Side-chain choices for a minibinder against a Bacillaceae phage protein

The surface covered on the target, a phage protein from Bacillaceae, consisted mainly of two loops and nearby helical residues. One loop offered serines and isoleucines, the other a run of positively charged side chains. The binder was an 80-residue helical minibinder. All structures here were modelled, and every binding outcome was a prediction drawn from them, not a measurement.

Target sequence: MKKKTIDQYMTIIEAAYRWGVPVDTLKNKLKPSIISQRELTQKLIDEGLIKFFQAPEKKRKDWIISAAAMDRWFGEKNNV

Starting binder: SLLKRRVLRRADDVLSRIDDIIDDSDSDKIQNQAADHKEKIQSIGEKVKATDDDKKIAKLGKRLLANKKAYDKFVAENLN

In silico complex, binder last:
Amino acid sequence: MKKKTIDQYMTIIEAAYRWGVPVDTLKNKLKPSIISQRELTQKLIDEGLIKFFQAPEKKRKDWIISAAAMDRWFGEKNNV
Amino acid sequence: SLLKRRVLRRADDVLSRIDDIIDDSDSDKIQNQAADHKEKIQSIGEKVKATDDDKKIAKLGKRLLANKKAYDKFVAENLN
């Protein structure tokens, strides 16, 4: 079965499910407000491995996460 | 040296909880108020990260404590 390109990009909930990690564990990787994490998060954004959308009037960020980002954080688990 | 780490850790602990409030709240008012506290605390933490002067870090730590107390009051009054 051949995976489509779009299946390599996920919401937080789908990514957590597919890698078998708690949603809160994944959310902690995505908190750019945390000063000790900011550079790592920005690096992943700059590399095109994660992105967010924030509507101009809203404070919430909506994240899209690549399979490559998940593999970097948690290791390759989809093959097992 | 330990003072810098302690102040930064305290800021990050609060910022992590504020991100959870913004992410989980359905109220634009609550999100906006939480974001205001976040901005103030994050600004202090960035200044602490940018310096190795313990006298300046101690002064910033006192400012962080004051802003954390304001945040704690906001939580108690709005998110009981």

The binder's first and second helices lay against both target loops, Lys31 to Ser36 and Lys58 to Lys61, and the second also reached the target's Arg38 and Glu39. Each mutant was made from, and compared with, the best design so far, called the parent sequence.

With Ile22Asp, predicted binding dropped. In the first helix, isoleucine had rested against the target's Lys59 and Arg60. The mutant could not be placed reliably, but the result suggested that nonpolar contact with these long side chains mattered more than an opposite charge.

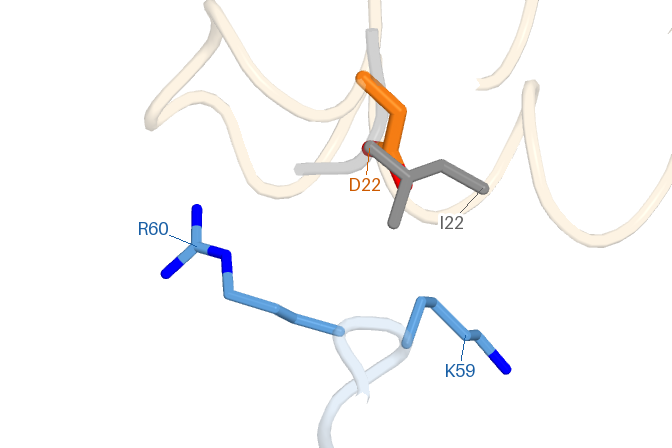
Ile22Asp laid onto the parent's pose, with the old side chain gray, the new one orange, and target Lys59 and Arg60 blue. Dashes in these pictures mark polar contacts in a single prediction; the text goes by what most predictions agree on, which may be fewer bonds.

The Asp12Leu/Asp23Gly mutant was expected to bind more weakly than the parent sequence. In the first helix, Asp12 had hydrogen-bonded to the target's Ser36 and the backbone of Ile35 and Ser36, while the Asp23 backbone bonded to target Arg60. No dependable complex emerged. Leucine's side chain cannot hydrogen-bond and glycine can loosen a helix, so either might have been responsible.

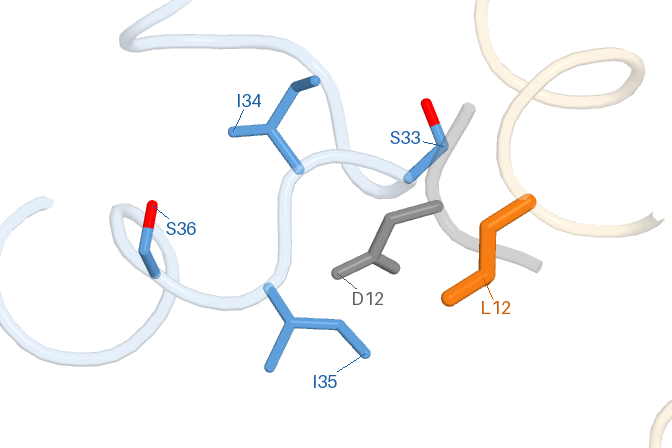
Asp12Leu beside target Ser33, Ile34, Ile35 and Ser36.

Gln42Val retained about the same predicted affinity and was not kept. Glutamine in the second helix had hydrogen-bonded to the backbone of target Ser33, whereas valine only grazed Ser33, Ile35 and Arg38. That bond appeared dispensable here.

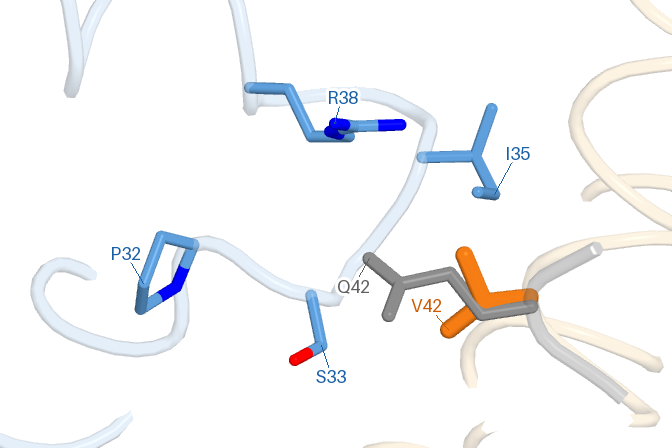
Gln42Val near target Ser33, Ile35 and Arg38.

Asp19Glu/Gln31Gly was predicted to strengthen binding. In the first helix, Glu19 kept aspartate's contact with target Lys31 and its hydrogen bond to Ser33, while also settling against Ser33 and bonding to its backbone. Glutamate's extra methylene plausibly supplied the reach. In the second helix, Gly31 gave up most of glutamine's contact with target Lys59. Both substitutions entered the parent sequence, their separate effects unresolved.

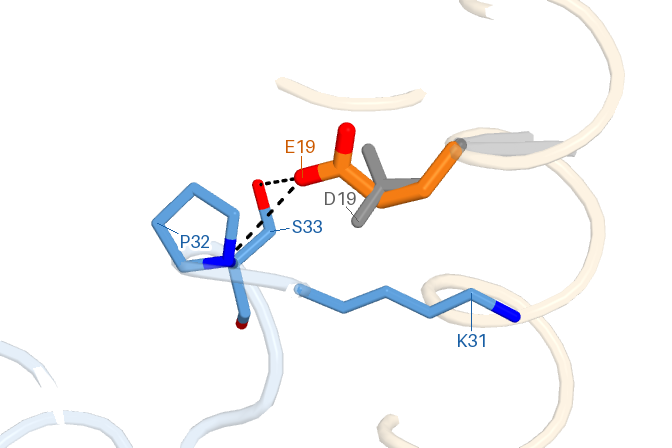
Asp19Glu beside target Lys31, Pro32 and Ser33.

Given Glu19Lys, modelled binding fell sharply. Glutamate had lain against target Lys31 and hydrogen-bonded to Ser33, and the mutant had no trustworthy placement. Lysine's side chain cannot accept hydrogen bonds, and its charge was probably unwelcome beside the target's Lys31.

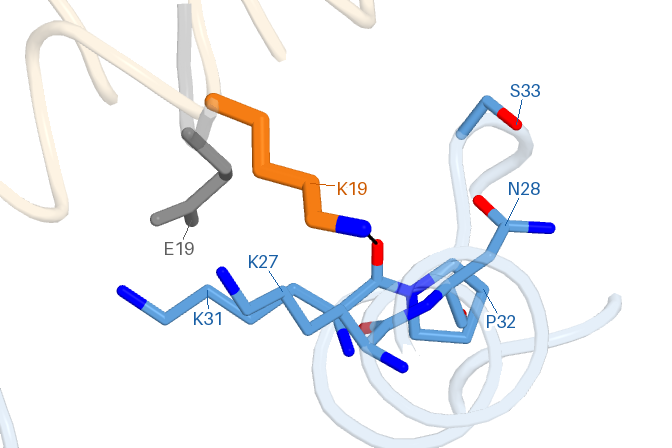
Glu19Lys with target Lys27, Asn28, Lys31 and Ser33.

For Lys38Leu/Lys49Ala, expected binding was on par with the parent sequence, which stayed in place. In the second helix, Leu38 preserved contact with target Ser33 and removed a positive charge near Lys61. Ala49 lost a salt bridge to target Glu39 and most contact with Ile35, from which the binder's Leu8 also withdrew. A gain and a loss may have cancelled, or neither mattered much.

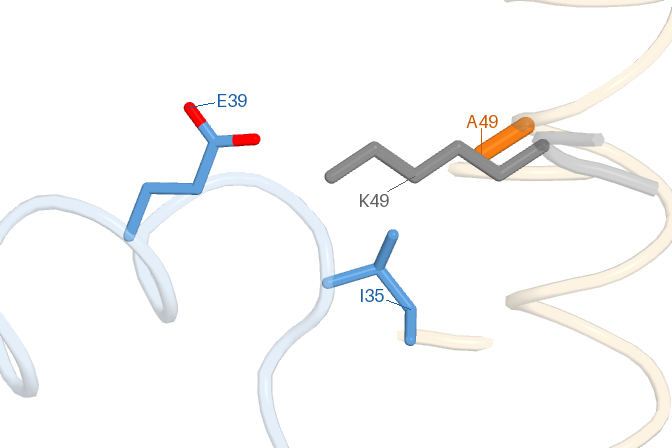
Lys49Ala near target Ile35 and Glu39.

Asp24Trp/Gln42Tyr greatly diminished predicted affinity. Asp24, in the first helix, had only brushed target Lys27, while Gln42 had leaned on Ser33. The aromatic rings may have been too bulky, but the mutant's position was too uncertain to show a cause.

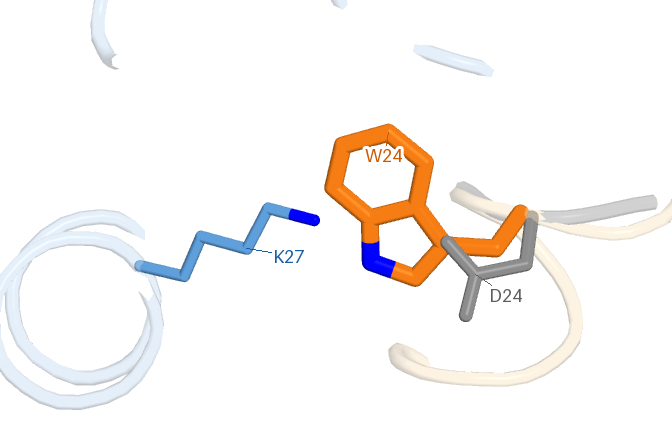
Asp24Trp laid onto the parent's pose near target Lys27.

Asp23Gln was predicted to strengthen binding greatly. In the parent sequence, Asp23 had made only glancing contact with target Arg60 and Lys61. Glutamine lay against Arg60, bonded to it through its own backbone, and hydrogen-bonded to the backbone of Lys61. A longer side chain able to donate a hydrogen bond apparently suited this loop better than a short acid. The substitution was carried forward, although the binder's Leu15 and Glu19 lost their packing against target Ser33.

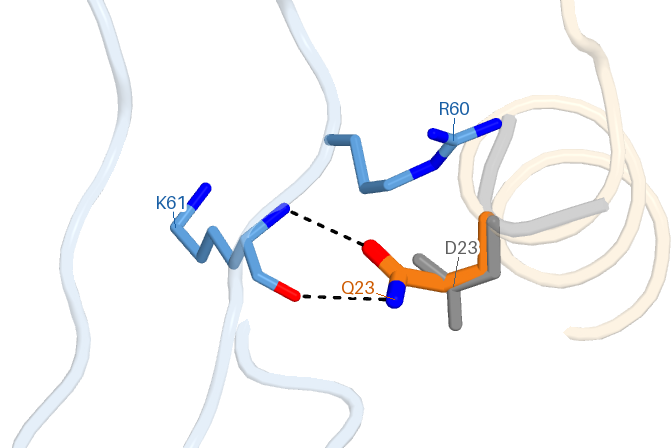
Asp23Gln beside target Arg60 and Lys61.

With Gly31Gln, computed binding stayed level, and glycine remained. The restored glutamine regained contact with target Lys59, and the binder's Ser16 met target Ile34. This indifference suggested that Asp19Glu had supplied the earlier gain of Asp19Glu/Gln31Gly.

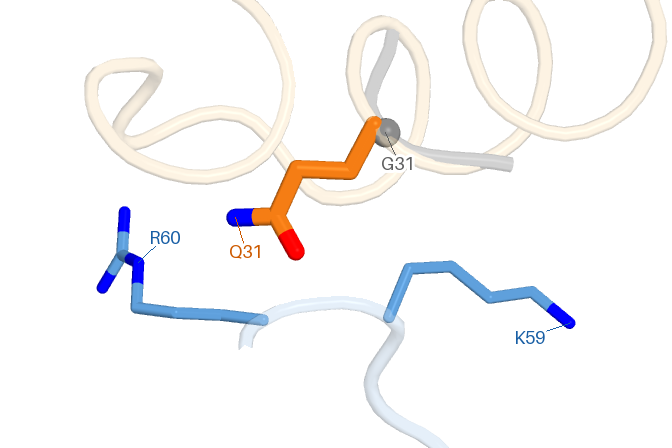
Gly31Gln near target Lys59 and Arg60.

The Glu19Asp/Ile22Met/Asn32Met mutant was expected to bind far more weakly. Glu19 had bonded to target Ser33, Ile22 had rested on target Lys59, and Asn32 in the second helix had skimmed that same lysine. No convincing arrangement was found for the mutant. Shortening residue 19 plausibly cost reach, but either methionine could have shared the blame.

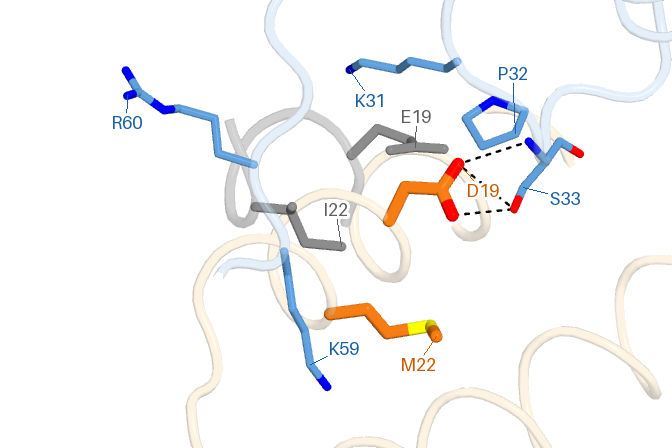
Glu19Asp and Ile22Met with target Lys31, Ser33, Lys59 and Arg60.

Ile22Val/Asp26Asn/Lys49Arg diminished predicted affinity. Val22 still met target Lys59, while Asn26, in the binder's loop, lost a faint contact with Arg60. Arg49 kept lysine's contact with target Ile35 and salt bridge to Glu39, but brought its charge near Arg38. The binder's Glu19 also lost its bond to the target's Ser33 backbone. These costs may have outweighed new contacts from binder Asp24 to target Lys27 and binder Asn32 to target Lys59.

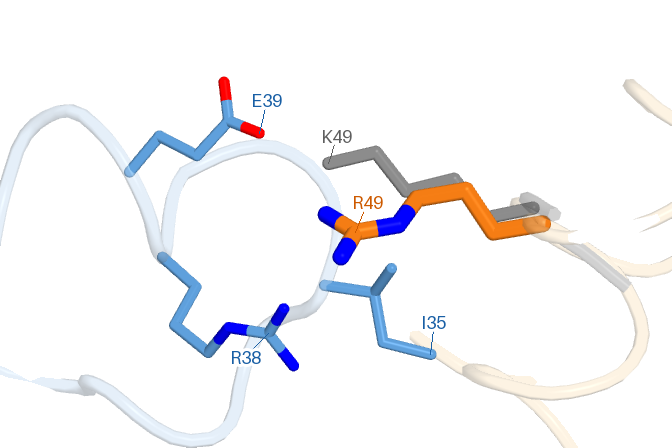
Lys49Arg beside target Ile35, Arg38 and Glu39.

Leu8Pro/Glu46Asp was predicted to weaken binding. Leu8 in the first helix and Glu46 in the second had both pressed against target Ile35. Proline hardly reached it, and aspartate kept only the salt bridge to Arg38. The binder's Lys49 also lost its bridge to target Glu39. Reduced cover of the isoleucine was one plausible cause, and helix distortion by proline another.

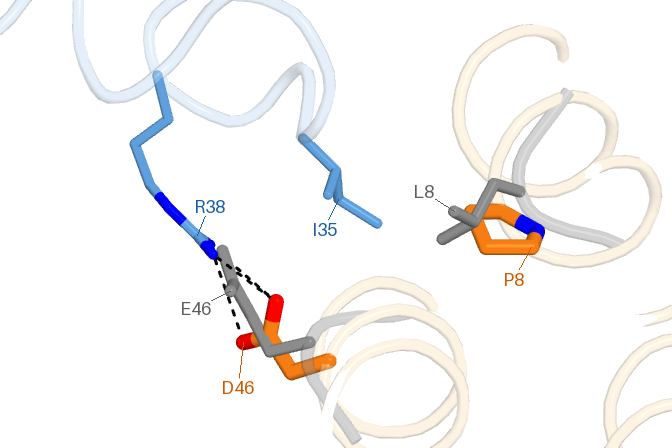
Leu8Pro and Glu46Asp with target Ile35 and Arg38.

Given Gly31Gln/Lys38Leu/Glu46Leu, predicted binding rose, and all three were carried forward. Gln31 only brushed target Lys59 and Arg60. Leu38 kept contact with target Ser33 without placing a like charge near Lys61. Leu46 stayed against target Ile35 and traded the Arg38 salt bridge for packing. Elsewhere, binder Glu19 and Gln42 regained contacts with target Ser33, Asp24 bridged to target Lys27, and Lys49 lost its salt bridge. A more nonpolar second helix may have helped, but no single substitution could be credited.

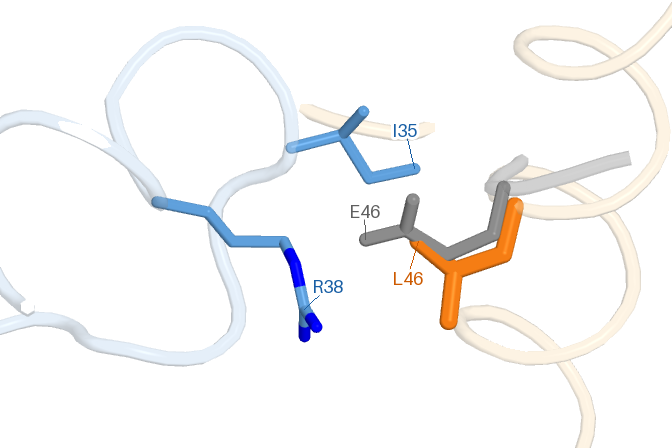
Glu46Leu beside target Ile35 and Arg38.

For Ser16Trp/Ala35Asp/Gln42Val, expected binding was weaker than that of the parent sequence. In the first helix, Trp16 exchanged serine's side-chain hydrogen bond to target Lys31 for packing against Lys31 and Ile34. In the second, Asp35 added a salt bridge to target Lys59, and Val42 lost the bond to the Ser33 backbone. Binder Lys49 recovered its salt bridge, but both it and Leu8 left target Ile35. Since Gln42Val alone had been neutral in an earlier background, suspicion fell more on the other two.

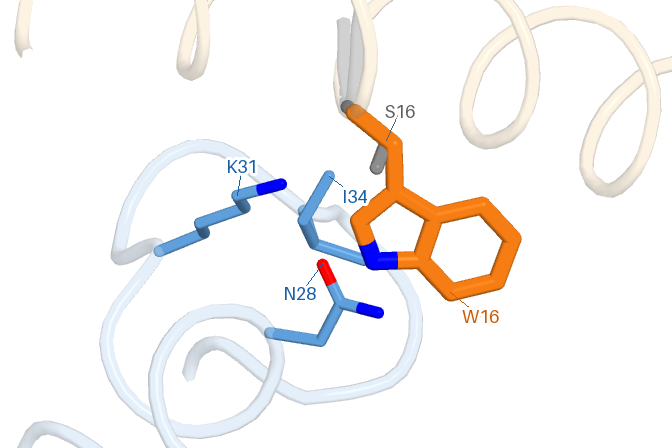
Ser16Trp with target Asn28, Lys31 and Ile34.

Asp20Pro/Asn32Trp/Leu38Phe left predicted affinity much diminished. Asp20 had formed a salt bridge with target Lys31, Asn32 had grazed target Lys59, and Leu38 had met target Ser33. The new contacts could not be assigned with confidence. Proline removed the charge and may have disrupted the first helix, while the rings may have crowded the interface.

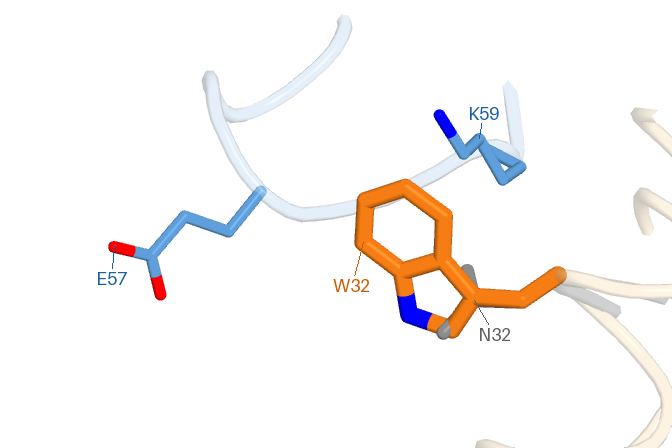
Asn32Trp laid onto the parent's pose near target Glu57 and Lys59.

Ile22Trp/Asn32Tyr was predicted to weaken binding severely. Ile22 had contacted target Lys59 closely and Asn32 lightly. The mutant gave no reliable complex, perhaps because two large rings left too little room for that lysine.

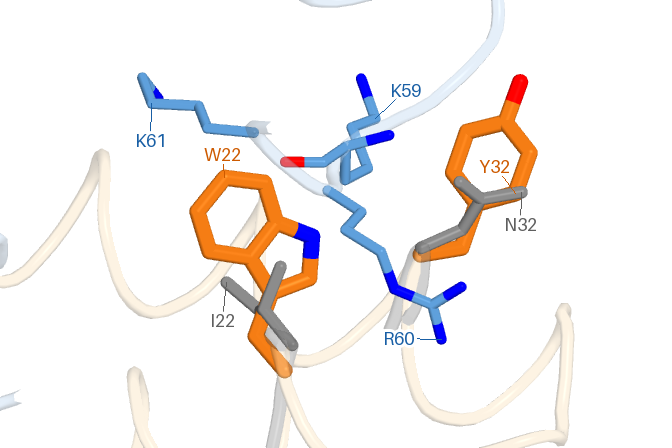
Ile22Trp/Asn32Tyr laid onto the parent's pose with target Lys59, Arg60 and Lys61.

The best design overall was the Gly31Gln/Lys38Leu/Glu46Leu mutant. With residue 31 back to glutamine, it differed from the start by Asp19Glu/Asp23Gln/Lys38Leu/Glu46Leu. Its interface was confidently modelled, and its predicted binding was far better than the starting binder's.

Final binder: SLLKRRVLRRADDVLSRIEDIIQDSDSDKIQNQAADHLEKIQSIGLKVKATDDDKKIAKLGKRLLANKKAYDKFVAENLN

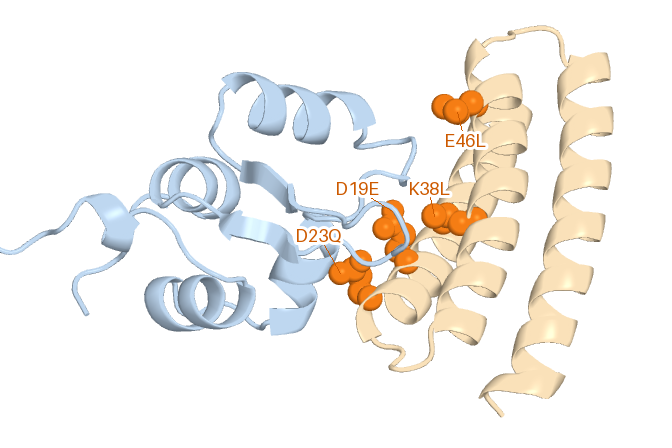
The final complex, with the target pale blue, the binder pale orange, and side chains that differ from the start as orange spheres.

Taken together, the predictions favored polar side chains long enough to reach the backbone of the target's loops: glutamate at binder position 19 for Ser33, and glutamine at 23 for Lys61. They favored moderate aliphatic side chains around these, with isoleucine at 22 against target Lys59 and, tested only in combinations, leucines at 8 and 46 against Ile35 and at 38 against Ser33. The binder's Asp12, Ser16 and Asp20 held polar contacts along the target's Lys31 to Ser36 loop, though none was tested alone. Position 31 tolerated glycine or glutamine, and 42 tolerated valine as a single change.

The predictions disfavored lysine at binder position 19 and aspartate at 22, along with every combination that introduced a helical proline or an aromatic ring. Although the target surface was rich in positive charge, they rewarded fit and well-placed hydrogen bonds more consistently than added acids or salt bridges.